How does a small helical protein grip a surface where greasy and polar groups lie side by side? That is the problem posed by this site on a DUF2383 domain-containing protein from Paracoccaceae. Its helices and adjoining loops present proline, leucine and isoleucine among hydroxyls, amides and charges, and a binder must cover the hydrocarbon without leaving polar groups stranded.

The target sequence: MPLRRALVALLIEFETSLEEMENMQARSPTPLLYSVLVRRRRAAMTLRSRLSRKDRPRRRSQFSGPSGVQHLLAREAELLRLFDVALAESRVEPELAPLLRSLRAEVEQARITLRQISA

The starting minibinder, 72 residues long: SSEESRKIYSFFIEVMKNAKDFSLKEIIILIDIFANYLKGFLGSDEDEFRYNVVKDSKEFYKKEYKKEKAKQ

Structure prediction before any mutation:
């Protein structure tokens, strides 16, 4: 089940990134991160819908303390790598590839935006 | 074109980084202006991302504006 394992790994990292963004926004509310979060929450719901309840991770939060924008940017880069892994495995379910490409584009554009904000 | 969309978006981000120079009402008006500009250059997923990020940021400021009015 390489595709399923890739999607589970992706969702874990995706939800970890979302939690870190939520924490960053809570500490220092900004309009741009607010907008990125609106889109990221929607993307997470979409990705979760592609997993059965049995396959959804029961992760414990690993986040325990402040994380800077550089840590968040590194996590976004890991997300892009995990999307590339899932896309390579998506040959067995070809209809999934357009969704993964769309979600990857969302993460890529969010990363570009965050980088511009912090420059 | 996407080049114009990127230029408008980059300028918007710079405006937002200096948001303290503007009132909440002014910021809401500026967001509307930038969103309308970006709406004119939609053609790719990236253009739509930029447009929606600008458009959705207004909701953050609408909440702040309502809180400010309620304190009067």
């Amino acid at each position: 089940m390489p595709l399923r394992r890739a999607l589970v790994a992706l969702l874990i990292e995706f939800e970890t990134s979302l939690e870190e963004m939520e924490n960053m926004q809570a500490r220092s509310p900004t309009p741009l991160l607010y907008s990125v979060l609106v889109r990221r929450r929607r993307a997470a719901m979409t990705l979760r819908s592609r997993l059965s309840r049995k396959d959804r991770p029961r992760r414990r939060s690993q986040f325990s303390g402040p994380s800077g924008v550089q840590h968040l940017l590194a996590r976004e880069a890991e997300l892009l790598r995990l999307f590339d892994v899932a896309l390579a495995e998506s040959r067995v379910e070809p209809e999934l590839a357009p969704l993964l490409r769309s979600l990857r584009a969302e993460v890529e554009q969010a990363r570009i935006t965050l980088r511009q904000i912090s420059a | 074109s996407s080049e114009e969309s990127r230029k408008i978006y980059s300028f918007f981000i710079e405006v937002m980084k200096n948001a303290k120079d503007f009132s909440l009402k002014e910021i809401i008006i500026l967001i509307d202006i930038f969103a309308n500009y970006l709406k004119g250059f939609l053609g790719s997923d990236e253009d739509e991302f930029r447009y929606n990020v600008v458009k959705d940021s207004k909701e953050f400021y609408k909440k702040e504006y309502k809180k400010e009015k309620a304190k009067q």

Every structure and effect described here comes from computational prediction, with nothing measured at the bench.

At the start, the binder's helix 1 meets target Leu32 and the stretch from Thr113 to Ala119. Its helix 3 meets target residues from Pro29 to Arg39 and from Glu106 to Ala110. Each trial makes one substitution in the running best binder, initially the starting design.

## Trial 1: Phe60 to Ser

Problem: Does Phe60 to Ser bring about stronger predicted binding than that of the running best?

Solution: No, predicted binding weakens greatly. Phe60, on helix 3, lies against target Pro29, Thr30, Pro31 and Tyr34. With serine, the binder cannot be placed reliably, probably because a small hydroxyl side chain cannot cover this patch of rings.

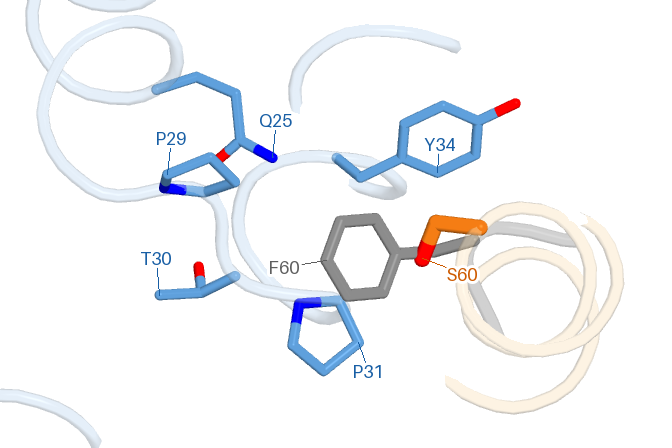
Phe60 to Ser, overlaid on the earlier pose near target Pro29, Pro31 and Tyr34, with the old side chain gray, the new one orange and target residues blue. Here and below, any dashes link polar atoms that lie close in one sampled model; the discussion ignores those that don't recur across predictions.

## Trial 2: Ile13 to Leu

Problem: Is the Ile13 to Leu variant predicted to be a poorer binder than the running best?

Solution: No, it is predicted to be better, and Leu13 is carried forward. This helix 1 position keeps touching target Leu32 and Gln116 while trading Ile117 for Thr113. Moving the branch away from the backbone may ease the fit, and leucine generally suits helices. Other contacts shift too: binder Arg50 gains a hydrogen bond to target Gln109, while binder Lys17 loses its bond to the target's Gln116 backbone.

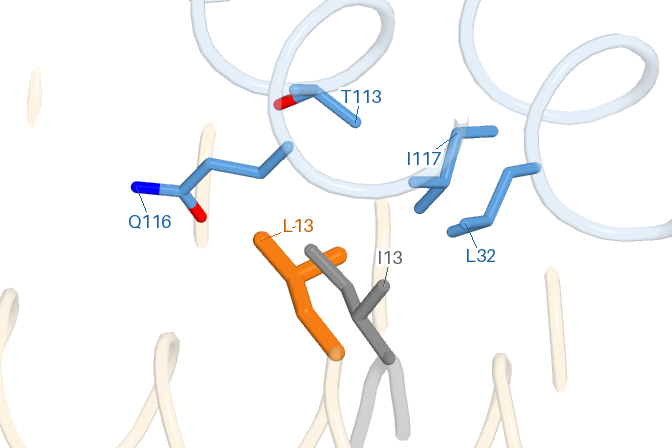
Ile13 to Leu, with target Leu32, Thr113, Gln116 and Ile117.

## Trial 3: Phe49 to His

Problem: If Phe49 to His is made, would you expect a stronger or weaker binder?

Solution: Much weaker, by prediction. Phe49, on helix 3, rests against target Arg39, Glu106, Gln109 and Ala110. Histidine hydrogen-bonds to target Gln109 and Thr113 but packs only against Gln109. Long polar side chains offer carbon surface too, and the new bonds apparently cannot repay the lost coverage.

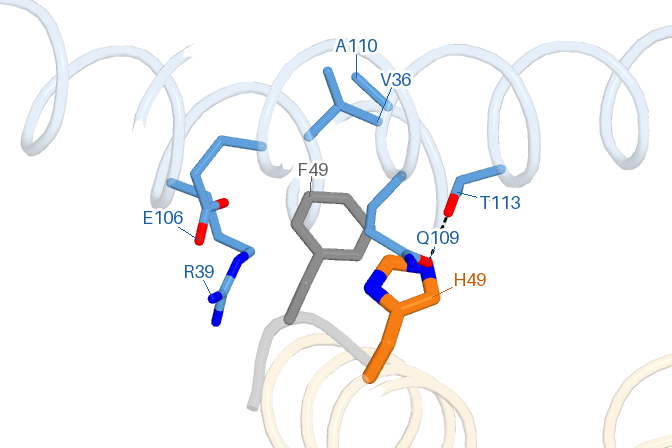
Phe49 to His, with target Arg39, Glu106, Gln109, Ala110 and Thr113.

## Trial 4: Phe49 to Lys

Problem: Can you work out how Phe49 to Lys affects recognition of the target?

Solution: Predicted recognition suffers badly. The ring's contacts give way to a complex with no dependable arrangement. Lysine could in principle pair with target Glu106, but target Arg39 is also close, and a flexible cation is probably a poor replacement for a flat, neutral ring.

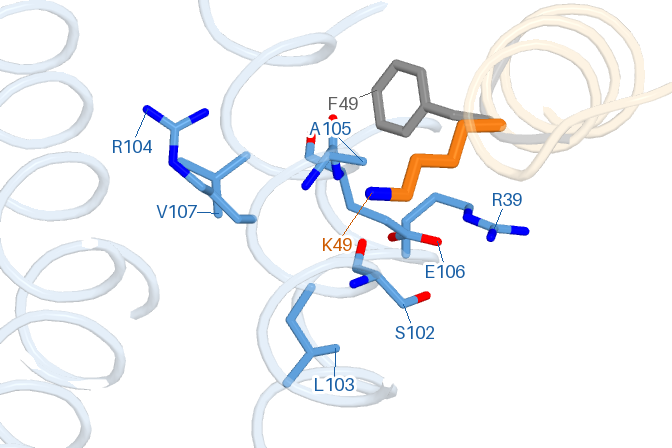
Phe49 to Lys, overlaid on the earlier pose near target Arg39 and Glu106.

## Trial 5: Phe60 to Ile

Problem: Does Phe60 to Ile strengthen modelled binding over the running best?

Solution: No, modelled binding falls sharply, and no convincing complex forms. Isoleucine is hydrophobic, yet like serine it fails to replace phenylalanine. The patch around target Pro31 and Tyr34 seems to need a broad aromatic face.

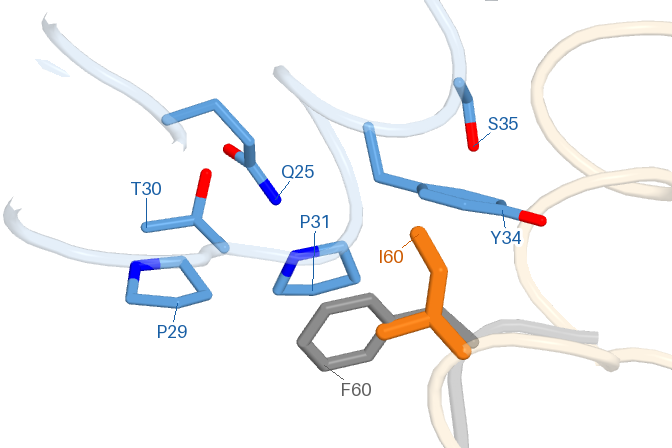
Phe60 to Ile, overlaid on the earlier pose near target Pro29, Thr30, Pro31 and Tyr34.

## Trial 6: Phe12 to Tyr

Problem: Is the Phe12 to Tyr variant a poorer binder in the prediction?

Solution: Yes, it is predicted to be far poorer. Phe12, on helix 1, leans on target Leu32, whereas tyrosine leaves the binder's placement uncertain. The only addition is a hydroxyl, which may be crowded or lack a partner in these nonpolar surroundings.

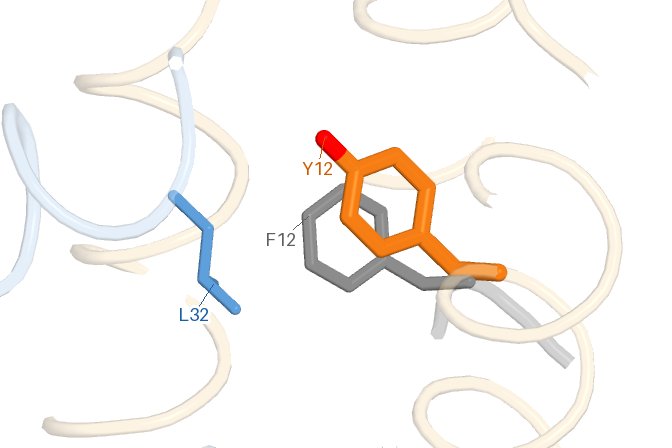
Phe12 to Tyr, with target Leu32.

## Trial 7: Phe49 to Pro

Problem: Would you call the result of Phe49 to Pro a stronger or weaker binder?

Solution: A far weaker one, as computed. Of the ring's partners, proline keeps only target Gln109, and binder Tyr9 loses its hydrogen bond to target Thr113. Lost coverage is again a likely cause, and proline, lacking a backbone NH, may also distort helix 3.

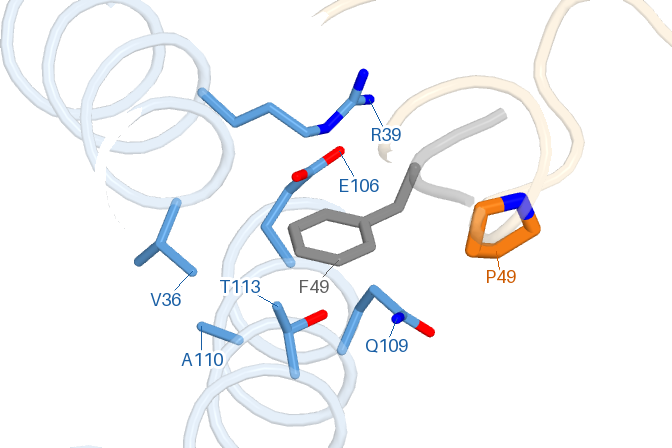
Phe49 to Pro, with target Arg39, Glu106, Gln109 and Ala110.

## Trial 8: Glu48 to Gln

Problem: What do you suppose Glu48 to Gln does to recognition?

Solution: Modelled recognition suffers greatly. Glu48, on helix 3, only grazes target Arg39, and glutamine makes no lasting contact. Losing a negative charge near arginine may matter, but the contacts do not explain so large an effect.

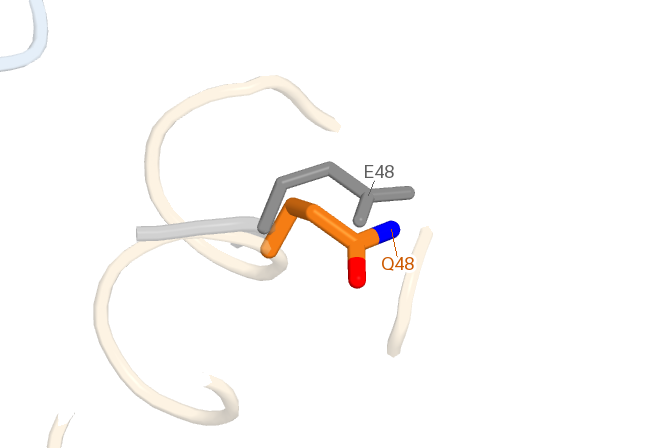
Glu48 to Gln, with no target residue near enough to draw.

## Trial 9: Ser57 to Phe

Problem: Does Ser57 to Phe give stronger predicted binding than the running best?

Solution: Yes, stronger binding is predicted, and Phe57 joins Leu13 in the running best. Ser57, on helix 3, hydrogen-bonds to target Ser35 and the backbone of target Pro31. Phenylalanine instead spans target Pro31, Leu32 and Ile117, and burying that hydrocarbon plausibly outweighs the lost bonds. Binder Phe12, Leu13 and Met16 give up contact with target Leu32, while binder Lys17 regains its bond to the target's Gln116 backbone.

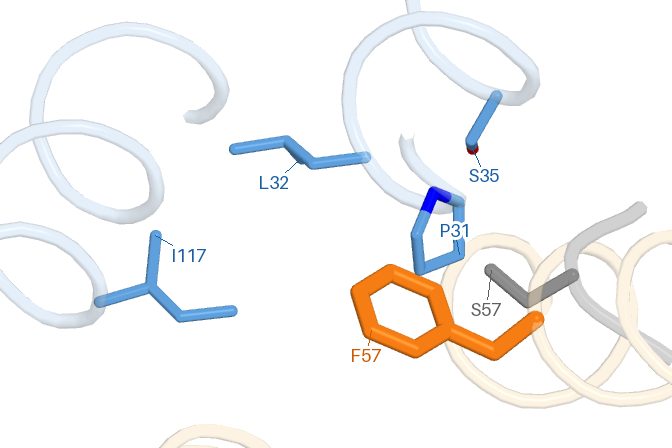
Ser57 to Phe, with target Pro31, Leu32, Ser35 and Ile117.

## Trial 10: Asp56 to Asn

Problem: Is the Asp56 to Asn variant expected to bind more poorly than the running best?

Solution: Yes, far poorer binding is expected. Asp56, on helix 3, touches target Tyr34, hydrogen-bonds to target Ser35 and forms a salt bridge with target Arg39. Asparagine yields no trustworthy docking. Since its size is nearly the same, the missing charge is the likely cause.

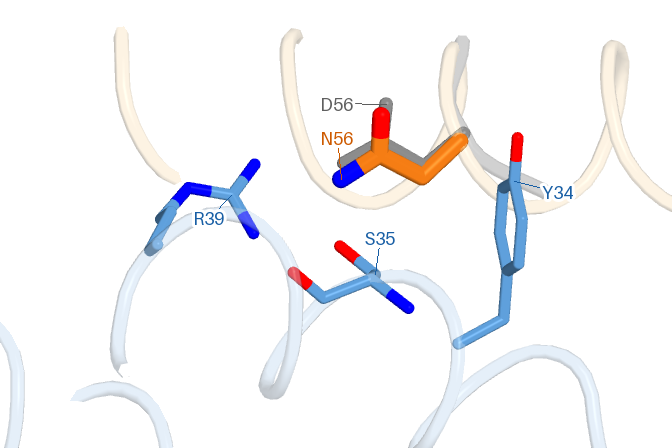
Asp56 to Asn, overlaid on the earlier pose near target Tyr34, Ser35 and Arg39.

## Trial 11: Glu46 to Met

Problem: With Glu46 to Met, would you expect a stronger or weaker binder?

Solution: The prediction is much weaker. Glu46, on helix 3, sits against target Gln109, and with methionine the binding arrangement is unresolved. This spot may favor a polar side chain, though that contact alone does not account for the loss.

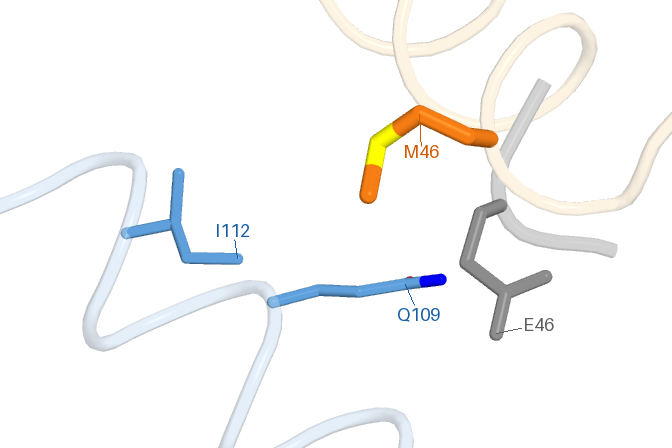
Glu46 to Met, with target Gln109 and Ile112.

## Trial 12: Tyr9 to Phe

Problem: Can you tell how Tyr9 to Phe affects recognition?

Solution: Computed recognition deteriorates severely. Tyr9, on helix 1, both touches and hydrogen-bonds to target Thr113, while phenylalanine holds no stable contact. Binder Leu13 also leaves Thr113, and binder Lys17 loses its hold on target Gln116 and Ile117. The hydroxyl appears to keep this helix seated.

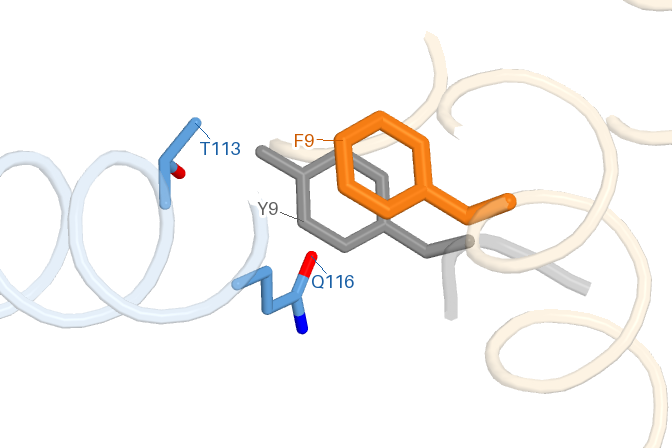
Tyr9 to Phe, with target Thr113 and Gln116.

## Trial 13: Phe49 to His

Problem: With Phe57 now in the binder, does Phe49 to His strengthen predicted binding?

Solution: No, predicted binding drops steeply. Histidine again hydrogen-bonds to target Gln109 and Thr113, giving up the packing against Glu106 and Ala110. In both backgrounds binder Tyr9 loses its bond to target Thr113, so the cost of replacing the phenyl ring seems to spread to helix 1.

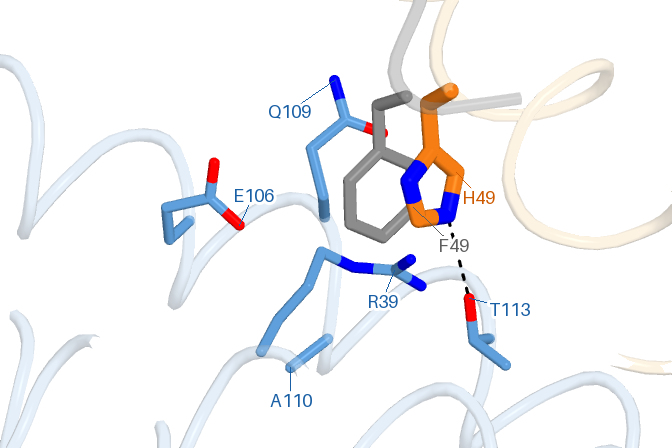
Phe49 to His, with target Glu106, Gln109, Ala110 and Thr113.

## Trial 14: Ser2 to Asp

Problem: Is the Ser2 to Asp variant modelled as a poorer binder?

Solution: No, it is modelled as roughly equivalent, and the running best keeps serine. Neither side chain engages the target from the start of helix 1, which probably explains why the added charge matters little.

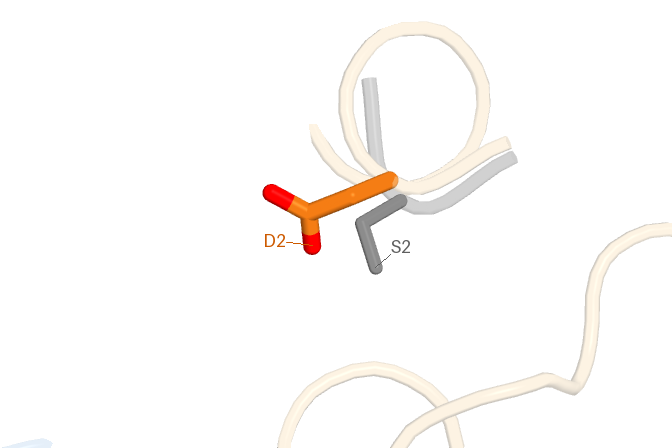
Ser2 to Asp, with no target residue near enough to draw.

## Trial 15: Phe57 to Leu

Problem: If Phe57 to Leu is made, is the result a stronger or weaker binder?

Solution: Far weaker, according to the prediction. Where phenylalanine bridges target Pro31, Leu32 and Ile117, leucine gives no well-defined complex. It keeps the hydrophobic character but presumably lacks the ring's reach and flat face.

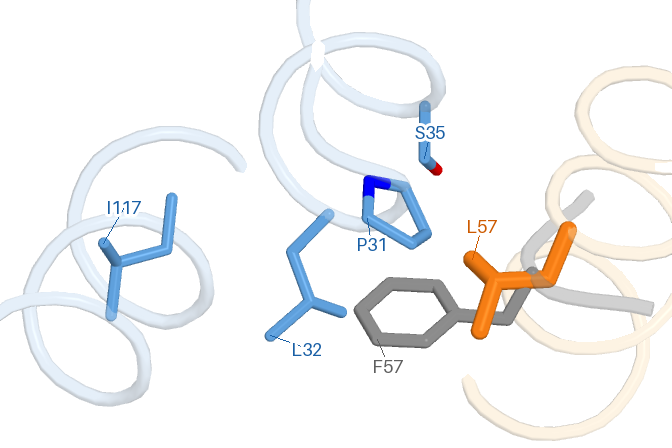
Phe57 to Leu, with target Pro31, Leu32, Ser35 and Ile117.

## Trial 16: Phe57 to Ile

Problem: What would you say Phe57 to Ile does to recognition?

Solution: Predicted recognition suffers heavily. Isoleucine still meets target Pro31 and Leu32 but misses Ile117, and a new contact between binder Asn52 and target Arg39 does not compensate. Taken with leucine, this suggests that the side chain must span the whole patch.

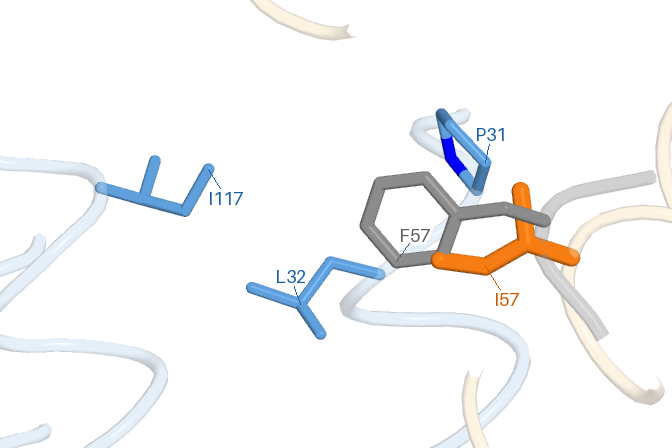
Phe57 to Ile, with target Pro31, Leu32 and Ile117.

## Trial 17: Lys17 to Ala

Problem: Does Lys17 to Ala bring about stronger computed binding?

Solution: No, computed binding weakens greatly. Lys17, on helix 1, hydrogen-bonds to the target backbone at Gln116 and Ala119 and lies along target Ile117. Alanine keeps none of this, and binder Phe57 also loses Ile117. Lysine seems to suit this helix end because its amine can reach exposed carbonyls while its carbon chain covers hydrocarbon.

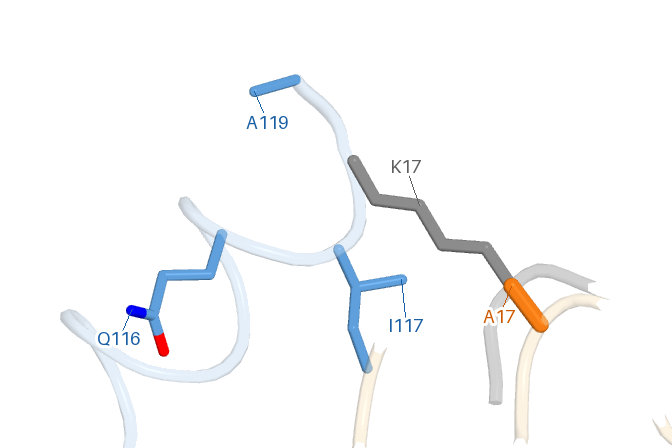
Lys17 to Ala, with target Gln116, Ile117 and Ala119.

## Trial 18: Val53 to His

Problem: Is the Val53 to His variant predicted to bind more poorly than the running best?

Solution: Yes, much poorer binding is predicted. Val53, on helix 3, only brushes target Ser35 and Arg39, yet histidine leaves the binder without a reliable position. Such light contacts explain little, though a larger polar ring may crowd the interface.

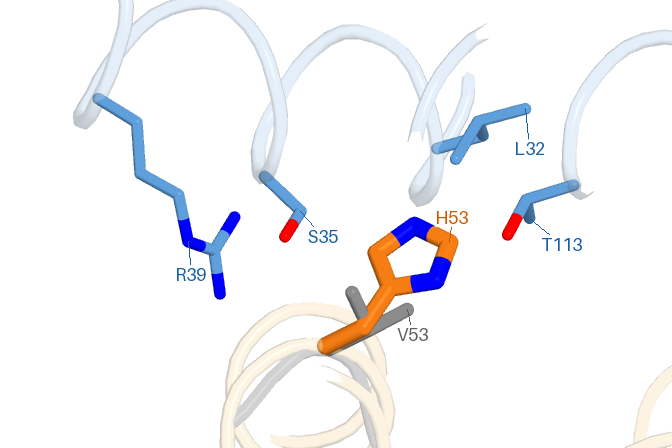
Val53 to His, overlaid on the earlier pose near target Leu32, Ser35, Arg39 and Thr113.

## What this target wants

The overall best design carries Ile13 to Leu and Ser57 to Phe. It is predicted to bind far better than the start, with a confidently modelled interface.

Its sequence: SSEESRKIYSFFLEVMKNAKDFSLKEIIILIDIFANYLKGFLGSDEDEFRYNVVKDFKEFYKKEYKKEKAKQ

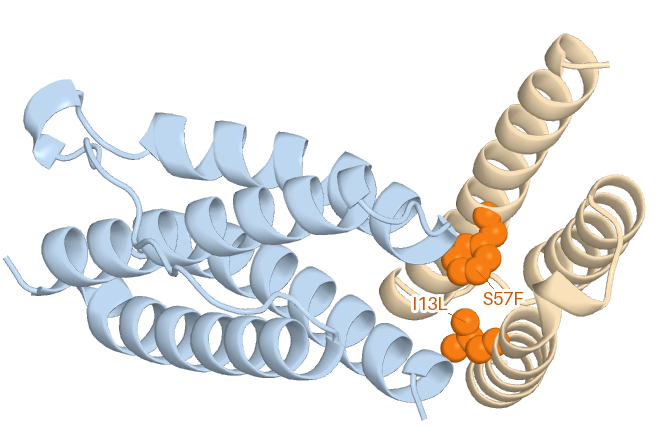
The whole final complex, with the target pale blue, the binder pale orange and the substituted Leu13 and Phe57 side chains as orange spheres.

On binder helix 3, the predictions favor broad, nonpolar rings: Phe49 against target Glu106, Gln109 and Ala110, Phe57 across target Pro31, Leu32 and Ile117, and Phe60 over target Pro29 to Pro31 and Tyr34. They also favor a carboxylate at binder position 56, facing target Ser35 and Arg39.

On binder helix 1, they favor the Tyr9 hydroxyl for target Thr113, leucine over isoleucine at position 13, and the long reach of Lys17 to the target backbone at Gln116 and Ala119.

They argue against replacing those phenyl rings with polar or aliphatic side chains, even where new hydrogen bonds form, and against stripping polar groups that have a partner. They also favor leaving binder Phe12, Glu46, Glu48 and Val53 alone, since the substitution tried at each is costly despite modest contact with the target.